# A nanobody on the helical face of a Bacillales post-transcriptional regulator

The surface this nanobody covers is mostly helical, mixing acidic and amide side chains with a tryptophan, aliphatic residues and an adjoining loop. It belongs to a post-transcriptional regulator from Bacillales. All structures and changes in binding described here are computed, with none measured at the bench.

Target sequence: MEQLTPMTEDELMSTIEMVCQSKVEEMHLIGYEHVTTDDIWNCVNSKYEKEGVPSLHKLVNDILSLKAMSLMNYMTISAYKGSSFD

Starting nanobody: EVQLVESGGRLVRTGGSLRLSCAASGYTFISSGSGWFRQAPGKEREVVAAIRLLSGSTWYADSVKGRFTISRDNAKNTVYLQMNSLKPEDTAVYYCARARQSPSGPLLPEEADYWGQGTQVTVSS

Folding the sequences together gives this model.
């Protein structure tokens, strides 16, 4: 793991995608088969608008510790707000 | 400061093809959503295509499905719109937008955090 140099934006995006994919596989295994990496990211990233940019450590921990109930609640609330989708 | 620069808009004939590009530069807090909007004279801006930059998943308005393709090149921080089988009703100023969150379907204007200045596409009969 390369932790000694600053990550480029592309490398950070790839890391986030990889960690989110790991979480998606967890969610699929426990029965939430429709969950995508974008669902995971949107849920976790939503709090950073008010809290500010997290350290990489905090970001990865937030993704990996995300509970299924919290994700489902977030997705339900988000769907309600945007229920006028096609 | 984030800047989005559209390019590729021009005059084309009905049935023609055109590819638009949207290059992003400057600092961005991780932006995982992008989309193309268009605005014809006297009309409201409407979303035509959206893409989730992390997964590559796409969404299209019914009026452009099968004719337009949105795509990305994350290494170049660029999003594209390939427009085929162009019609006069596609004439508009096309804007790209970026969002911090991935869209669930269409990218809503209020969800966009950054906008380009637009590129004119004119389709002649």
């Amino acid at each position: 793991m390369e932790q000694l140099t600053p990550m480029t934006e592309d490398e950070l995006m790839s890391t986030i995608e990889m960690v989110c994919q790991s979480k998606v596989e967890e969610m699929h295994l426990i029965g939430y088969e429709h969950v995508t990496t974008d669902d995971i990211w949107n849920c976790v990233n939503s709090k950073y608008e008010k809290e500010g940019v997290p350290s990489l450590h905090k970001l990865v921990n937030d993704i990996l510790s995300l509970k299924a109930m919290s994700l489902m609640n977030y997705m339900t609330i988000s769907a309600y707000k945007g229920s006028s989708f096609d | 400061e984030v800047q989005l620069v559209e390019s590729g808009g021009r005059l084309v004939r009905t049935g023609g093809s055109l590819r638009l590009s949207c290059a992003a530069s400057g600092y961005t807090f991780i932006s995982s959503g992008s989309g193309w909007f268009r605005q014809a004279p006297g009309k409201e801006r409407e979303v035509v295509a959206a893409i989730r930059l992390l997964s590559g998943s796409t969404w299209y308005a019914d009026s452009v499905k099968g004719r337009f393709t949105i795509s990305r090149d994350n290494a170049k921080n660029t999003v594209y719109l390939q427009m085929n089988s162009l019609k006069p009703e596609d004439t508009a100023v096309y804007y790209c937008a970026r969002a911090r969150q991935s869209p669930s379907g269409p990218l809503l204007p209020e969800e966009a955090d950054y906008w380009g200045q637009g590129t004119q596409v004119t389709v002649s009969s």

Residues are numbered sequentially along each chain, without an antibody numbering scheme. In the starting model, the binder's CDR1 loop meets target Glu9, Trp41 and Val53. CDR2 lies over target Met13, Asp38 and Trp41, while CDR3 reaches target Asp38, Asn42, Asn45, Tyr74 and Phe85. Each variant adds mutations to the running best binder and is compared with it.

## Around target Asp38 and Asn42

The first variant combines threonine 28 to tyrosine with serine 55 to tyrosine, replacing residues that hydrogen-bond to target Glu9 and Asp38, respectively. It underperforms the starting design in silico. No reliable pose emerges, so it is only an inference that large rings fit these small polar sites poorly.

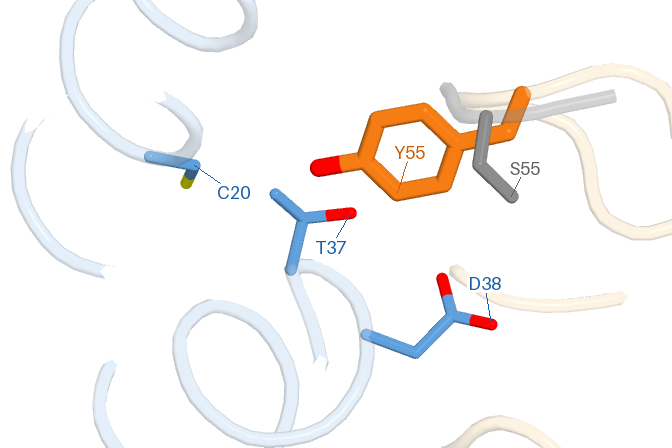
Binder serine 55 to tyrosine, with the old side chain gray, the new one orange, and target Cys20, Thr37 and Asp38 blue. Here and below, any dashes link polar atoms that lie close in one sampled model; the text goes by what most predictions agree on, which may be fewer bonds.

Glutamine 101 to arginine and serine 102 to arginine alter CDR3, where Gln101 hydrogen-bonds to target Tyr74 and the Asn42 backbone, and Ser102 to target Asp38 and Asn42. Predicted affinity decreases. The binder's placement is uncertain, but long arginines may be unable to reproduce these short-range bonds, even with an acid nearby.

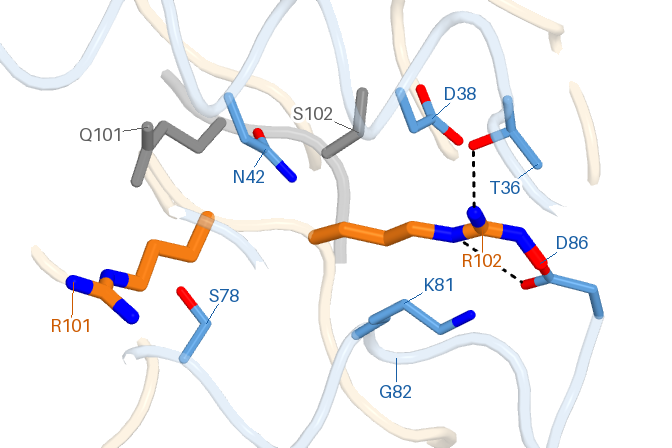
Binder glutamine 101 and serine 102, each to arginine, with target residues including Asp38, Asn42 and Lys81.

Phenylalanine 29 to isoleucine removes a ring resting on target Val53, and serine 55 to arginine replaces a hydrogen-bond partner of target Asp38. The pair comes out behind in the prediction. Without a dependable structure, lost aromatic packing cannot be distinguished from crowding at binder position 55.

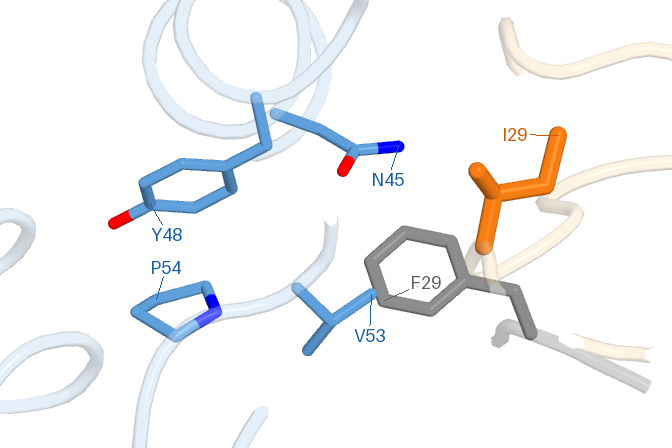
Binder phenylalanine 29 to isoleucine, beside target Tyr48, Val53 and Pro54.

Tyrosine 27 to leucine comes with leucine 54 to histidine. Binder Tyr27 only grazes target Val53, whereas Leu54 lies against target Met13 and Trp41. The result is a predicted loss. The pose is unresolved, though a polar imidazole is plausibly a poor substitute for leucine on this hydrophobic patch.

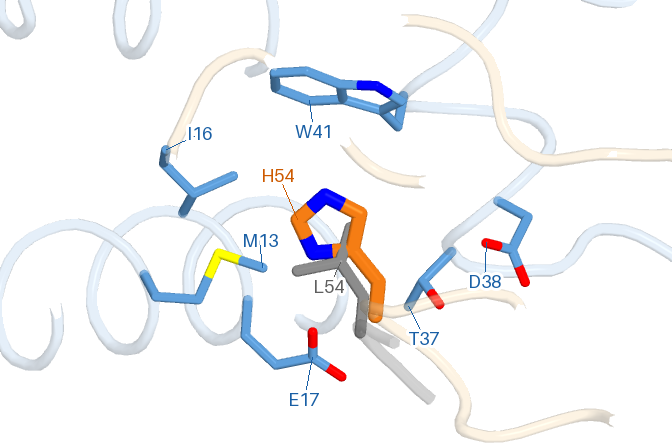
Binder leucine 54 to histidine, near target Met13, Ile16 and Trp41.

Leucine 54 to tyrosine changes the same contact with target Met13 and Trp41, while serine 102 to glycine deletes the hydroxyl bonded to target Asp38. This variant is predicted to bind more weakly, leaving the starting design as the running best. Its geometry is uncertain; tyrosine may be too large, or glycine may loosen CDR3.

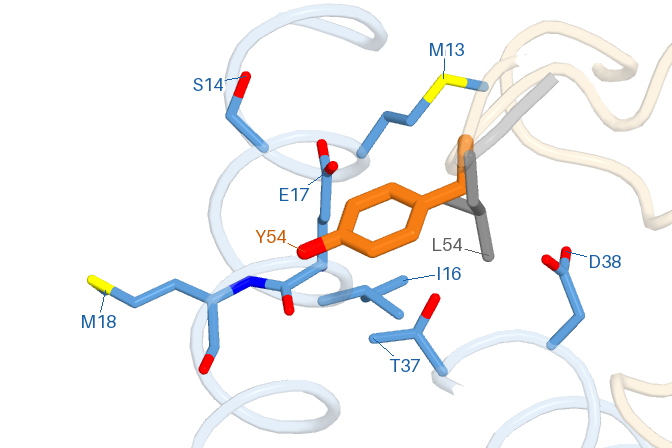
Binder leucine 54 to tyrosine, laid onto the earlier design's pose near target Met13, Ile16 and Glu17.

## Target Trp41 and the Glu49 edge

Isoleucine 30 to leucine and serine 32 to proline both concern target Trp41, which the isoleucine leans on and the serine hydrogen-bonds to. Predicted affinity increases, and both mutations are carried forward. Binder Leu30 touches target Trp41, Val53 and Pro54, Pro32 sits against the tryptophan, and the binder's Phe29 backbone gains a bond to target Glu9. Broader nonpolar packing, perhaps with a stiffer loop, seems to outweigh contacts lost at binder Asn74 and Gln101.

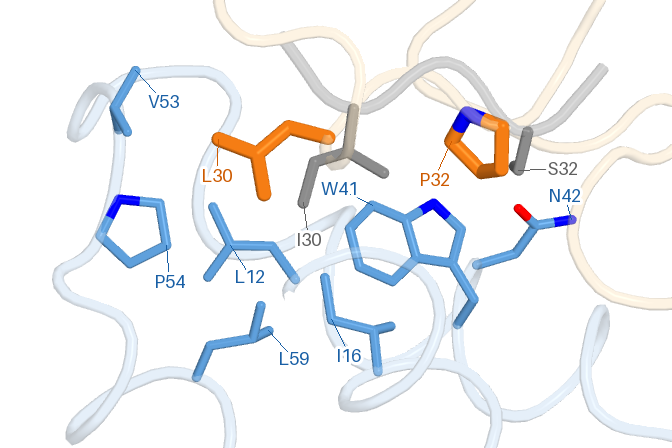
Binder isoleucine 30 to leucine and serine 32 to proline, around target Trp41, Val53 and Pro54.

Serine 104 to glycine and aspartate 113 to lysine change CDR3 residues that have no consistent target contact in the running best. The predicted gain is large, and both are kept. Binder Lys113 forms a salt bridge with target Glu49, so exchanging a like charge for an opposite one is a plausible cause, although the glycine may contribute. The backbones of binder Phe29 and Leu30 also gain bonds to target Trp41 and Asn45, and Leu54 reaches target Thr37.

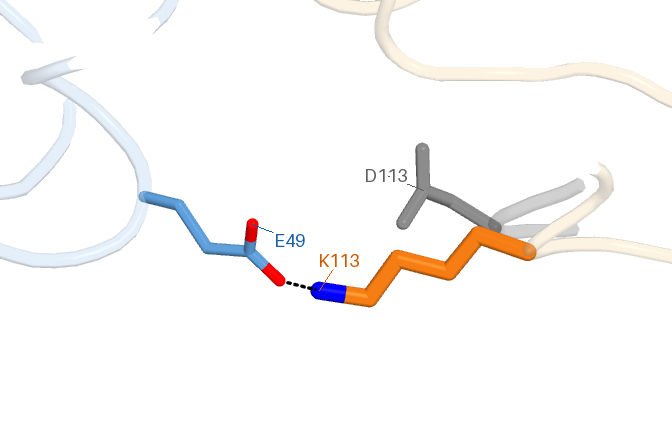
Binder aspartate 113 to lysine, with target Glu49.

## CDR1 and the neighbouring loops

Tyrosine 27 to valine and arginine 52 to lysine shorten side chains that now lie against target Val53 and Asp38, respectively. The variant comes out far behind in the prediction. Both contacts survive, and Lys52 even makes a salt bridge to target Asp38, so the local changes do not explain the result. Elsewhere, the binder loses its Phe29 backbone bond to target Trp41 and its Leu54 contact with target Thr37.

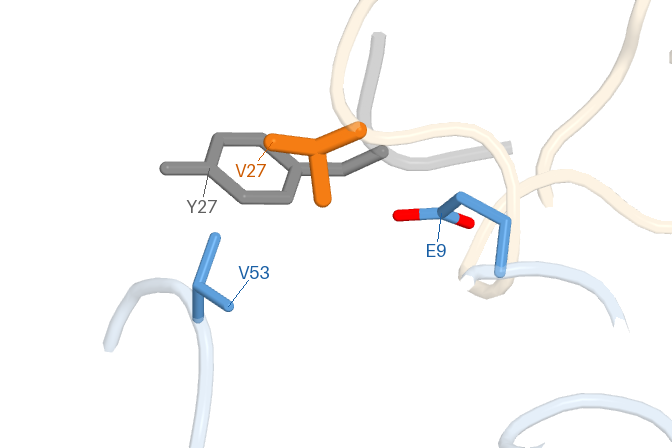
Binder tyrosine 27 to valine, with target Glu9 and Val53.

Phenylalanine 29 to tyrosine is paired with proline 32 to serine. In the running best, Phe29 nestles against target Leu12, Met13 and Ile16, and Pro32 against target Trp41. Predicted affinity decreases sharply. Tyr29 keeps that patch and adds target Glu9 and Leu59 to its packing, but Ser32 only brushes the surface. Burying a hydroxyl and giving up the proline's packing are both possible costs.

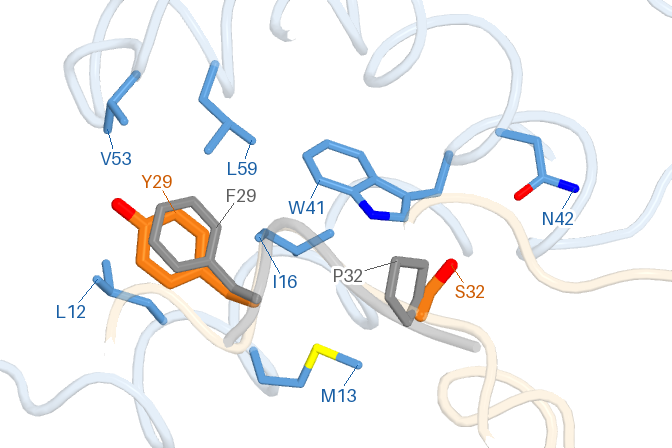
Binder phenylalanine 29 to tyrosine and proline 32 to serine, near target Leu12, Ile16, Trp41 and Leu59.

Serine 102 to proline and lysine 113 to isoleucine replace a residue bonded to target Asp38 and Asn42 and one paired with target Glu49. A large predicted loss follows, with no trustworthy pose. Proline has neither a hydroxyl nor a backbone NH, and isoleucine has no charge, so both polar attachments probably suffer.

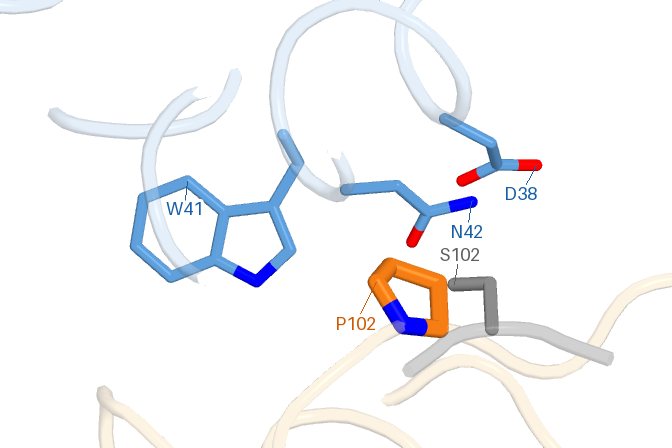
Binder serine 102 to proline, beside target Asp38, Trp41 and Asn42.

Glycine 26 to alanine affects a marginal contact with target Glu9, and proline 32 to leucine replaces the ring on target Trp41. This variant strongly underperforms in silico. Ala26 stays marginal and Leu32 touches target Met13 and Trp41, but the binder's Phe29 backbone loses its bonds to target Glu9 and Trp41. Loop shape may matter more here than added hydrophobic surface.

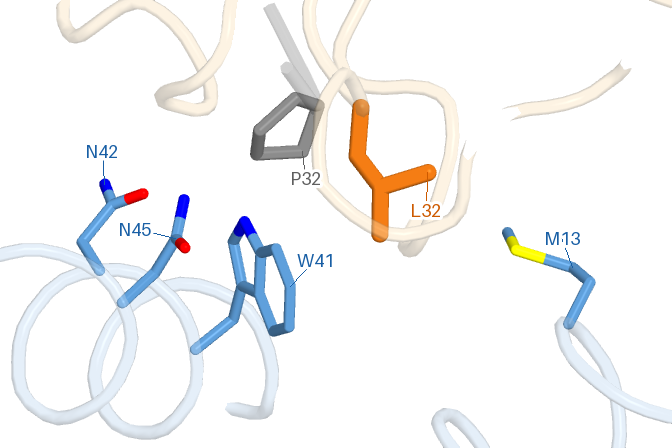
Binder proline 32 to leucine, near target Met13, Trp41 and Asn45.

Serine 55 to glutamate and serine 102 to aspartate exchange hydroxyls that each hydrogen-bond to target Asp38. The binder is predicted to bind far more weakly. It cannot be placed with confidence, but repulsion between the new carboxylates and the target's aspartate is a likely reason.

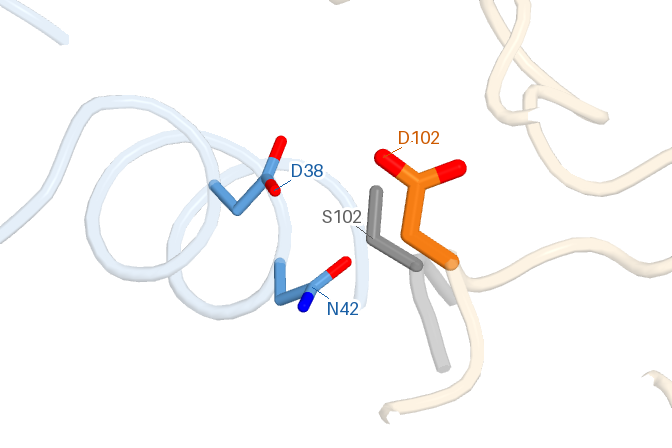
Binder serine 102 to aspartate, with target Asp38 and Asn42.

Threonine 28 to tyrosine accompanies phenylalanine 29 to tyrosine. Thr28 holds target Glu9 through both side chain and backbone, while Phe29 covers target Leu12, Met13 and Ile16. Predicted affinity falls steeply. Tyr28 moves its hydrogen bonding to target Asp10, and Tyr29 stays on the hydrophobic patch without the former backbone bonds. The new contacts apparently cannot replace the original anchoring of CDR1.

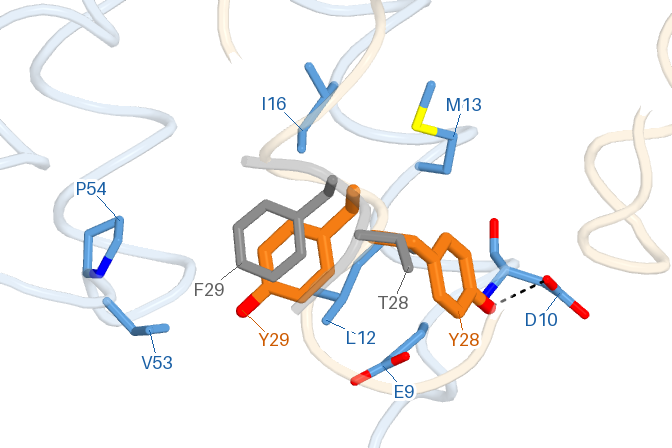
Binder threonine 28 and phenylalanine 29, each to tyrosine, near target Glu9, Asp10, Leu12 and Met13.

Leucine 30 to proline comes with proline 32 to glycine. Leu30 touches target Tyr48 and Val53 and bonds through its backbone to target Asn45, while Pro32 rests on target Trp41. The prediction puts this variant far behind. The pose shifts: Pro30 occupies target Leu12, Ile16 and Trp41, Gly32 hardly reaches the target, and binder Phe29 moves toward target Tyr48. Bonds to target Glu9 are lost, suggesting that the altered backbone puts CDR1 out of register.

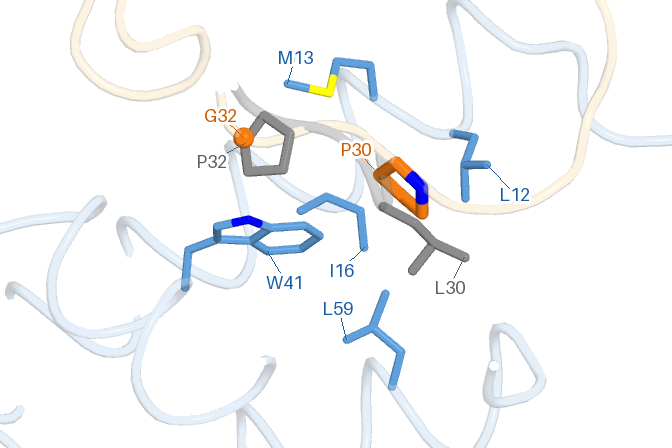
Binder leucine 30 to proline and proline 32 to glycine near target Leu12, Ile16 and Trp41, with the old binder laid onto the new pose.

Proline 32 to methionine and arginine 52 to glycine replace side chains lying on target Trp41 and Asp38, respectively. The outcome is a large predicted loss. Met32 spreads across target Met13, Ile16 and Trp41, Gly52 makes no lasting contact, and binder Leu54 leaves target Met13. Methionine may compete with that leucine for space, while glycine removes a positive charge beside the target's acid.

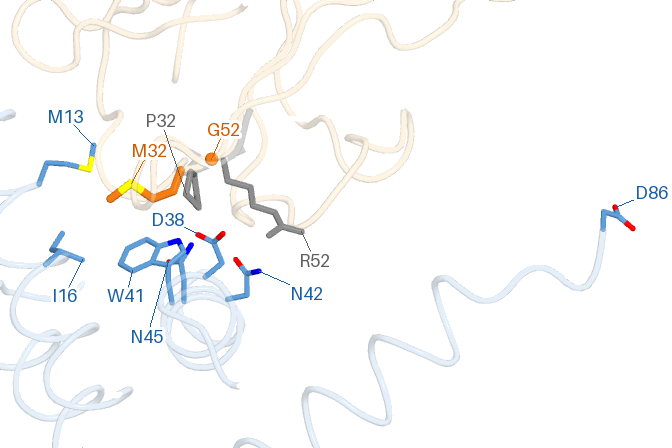
Binder proline 32 to methionine and arginine 52 to glycine, near target Met13, Asp38 and Trp41.

Tyrosine 27 to valine returns, this time with serine 31 to phenylalanine. Tyr27 rests on target Val53, and Ser31 has no regular partner on the target. The variant outperforms the running best in silico, and both mutations are carried forward. Val27 keeps the contact, while Phe31 finds no steady one. Elsewhere, binder Leu30 gains target Pro54, Arg52 a salt bridge to target Asp38, and Arg100 a bond to the target's Asn45 backbone. Other contacts lapse, including Arg100's salt bridge to target Glu49, so the benefit may be indirect and cannot be assigned to either mutation.

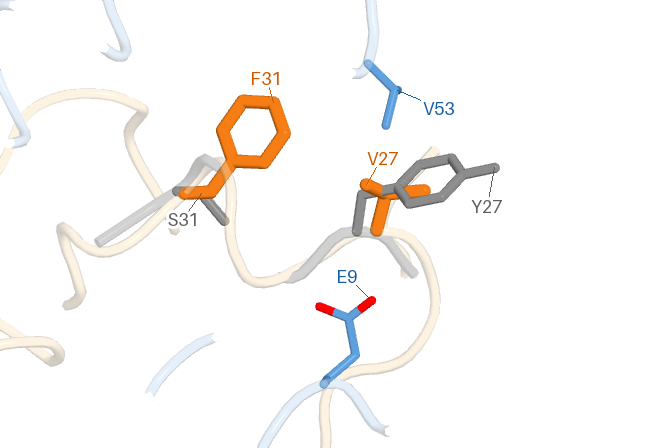
Binder tyrosine 27 to valine and serine 31 to phenylalanine, with target Glu9 and Val53.

## CDR2 and the Asp38–Trp41 helix

Arginine 52 to asparagine and serine 102 to glutamine change the binder's salt-bridge partner for target Asp38 and a residue now hydrogen-bonded to target Asn42. Predicted affinity decreases greatly. Asn52 offers the aspartate a neutral hydrogen bond, Gln102 presses on target Asp38 and Trp41, and binder Ser55 loses its bond to that aspartate. Lost charge and added bulk could each disturb this polar cluster.

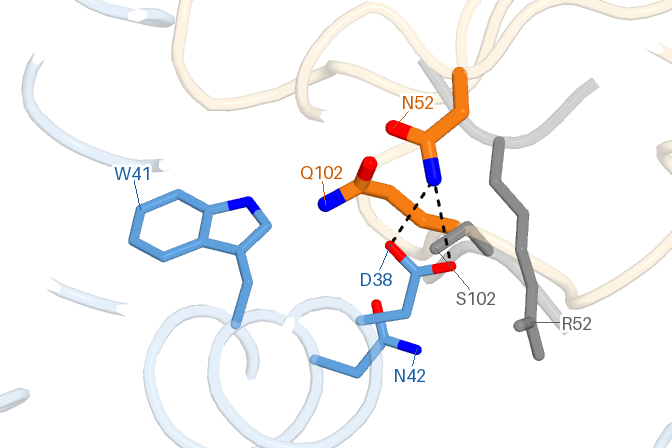
Binder arginine 52 to asparagine and serine 102 to glutamine, with target Asp38, Trp41 and Asn42.

Proline 32 to glycine takes the ring off target Trp41, and leucine 53 to proline changes a residue that only skims target Met13. The variant underperforms by a wide margin in silico. No clear pose is available, but a looser CDR1 or a distorted CDR2 could be responsible.

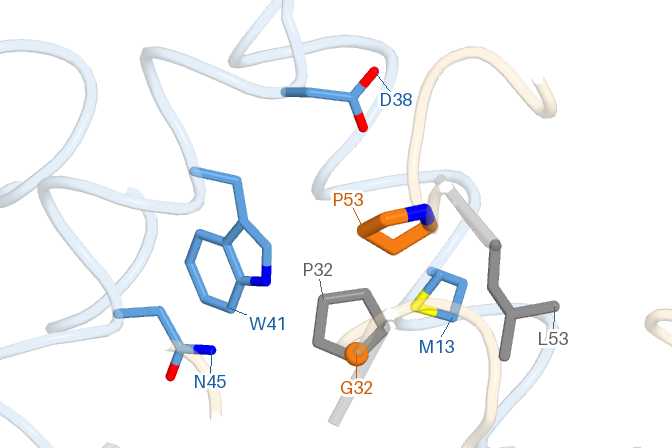
Binder proline 32 to glycine and leucine 53 to proline, laid onto the earlier design's pose near target Met13 and Trp41.

## The interface as a whole

The best design overall carries tyrosine 27 to valine, isoleucine 30 to leucine, serine 31 to phenylalanine, serine 32 to proline, serine 104 to glycine and aspartate 113 to lysine. It is predicted to bind far more tightly than the starting nanobody, and its interface is modelled with confidence.

Final nanobody: EVQLVESGGRLVRTGGSLRLSCAASGVTFLFPGSGWFRQAPGKEREVVAAIRLLSGSTWYADSVKGRFTISRDNAKNTVYLQMNSLKPEDTAVYYCARARQSPGGPLLPEEAKYWGQGTQVTVSS

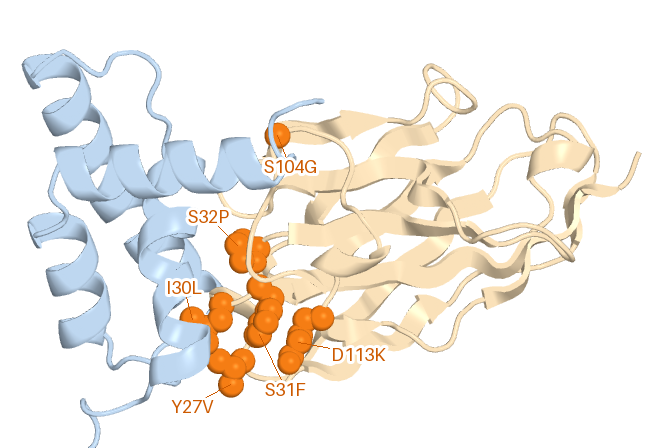
The whole final complex, with the target pale blue, the binder pale orange, and side chains that differ from the start as orange spheres.

Because the mutations come in pairs, preferences at single positions remain inferences. In CDR1, the predictions favor a small hydrogen-bonding Thr28 at target Glu9 and the nonpolar ring of Phe29 on target Leu12, Met13 and Ile16. They also favor aliphatic Leu30 on target Val53 and Pro54, and compact, rigid Pro32 on target Trp41. Valine is tolerated at binder position 27, at least alongside Phe31.

In CDR2 and CDR3, the favored arrangement has hydrophobic Leu54 on target Met13 and Trp41, with positively charged Arg52 and small, polar Ser55 at target Asp38. Binder Arg100, Gln101 and Ser102 supply hydrogen bonds to target Asn45, Tyr74 and Asn42, respectively. Lys113 with Gly104 brings the largest predicted gain, although the lysine's salt bridge to target Glu49 is not among the final model's steady contacts.

The predictions argue against acids or bulky residues at binder positions 55 and 102, polar rings at 29 and 54, and replacing Pro32 or Arg52. Above all, they favor packing that preserves the shape of CDR1 and its hydrogen bonds to target Glu9, since several variants add contacts and still come out far behind.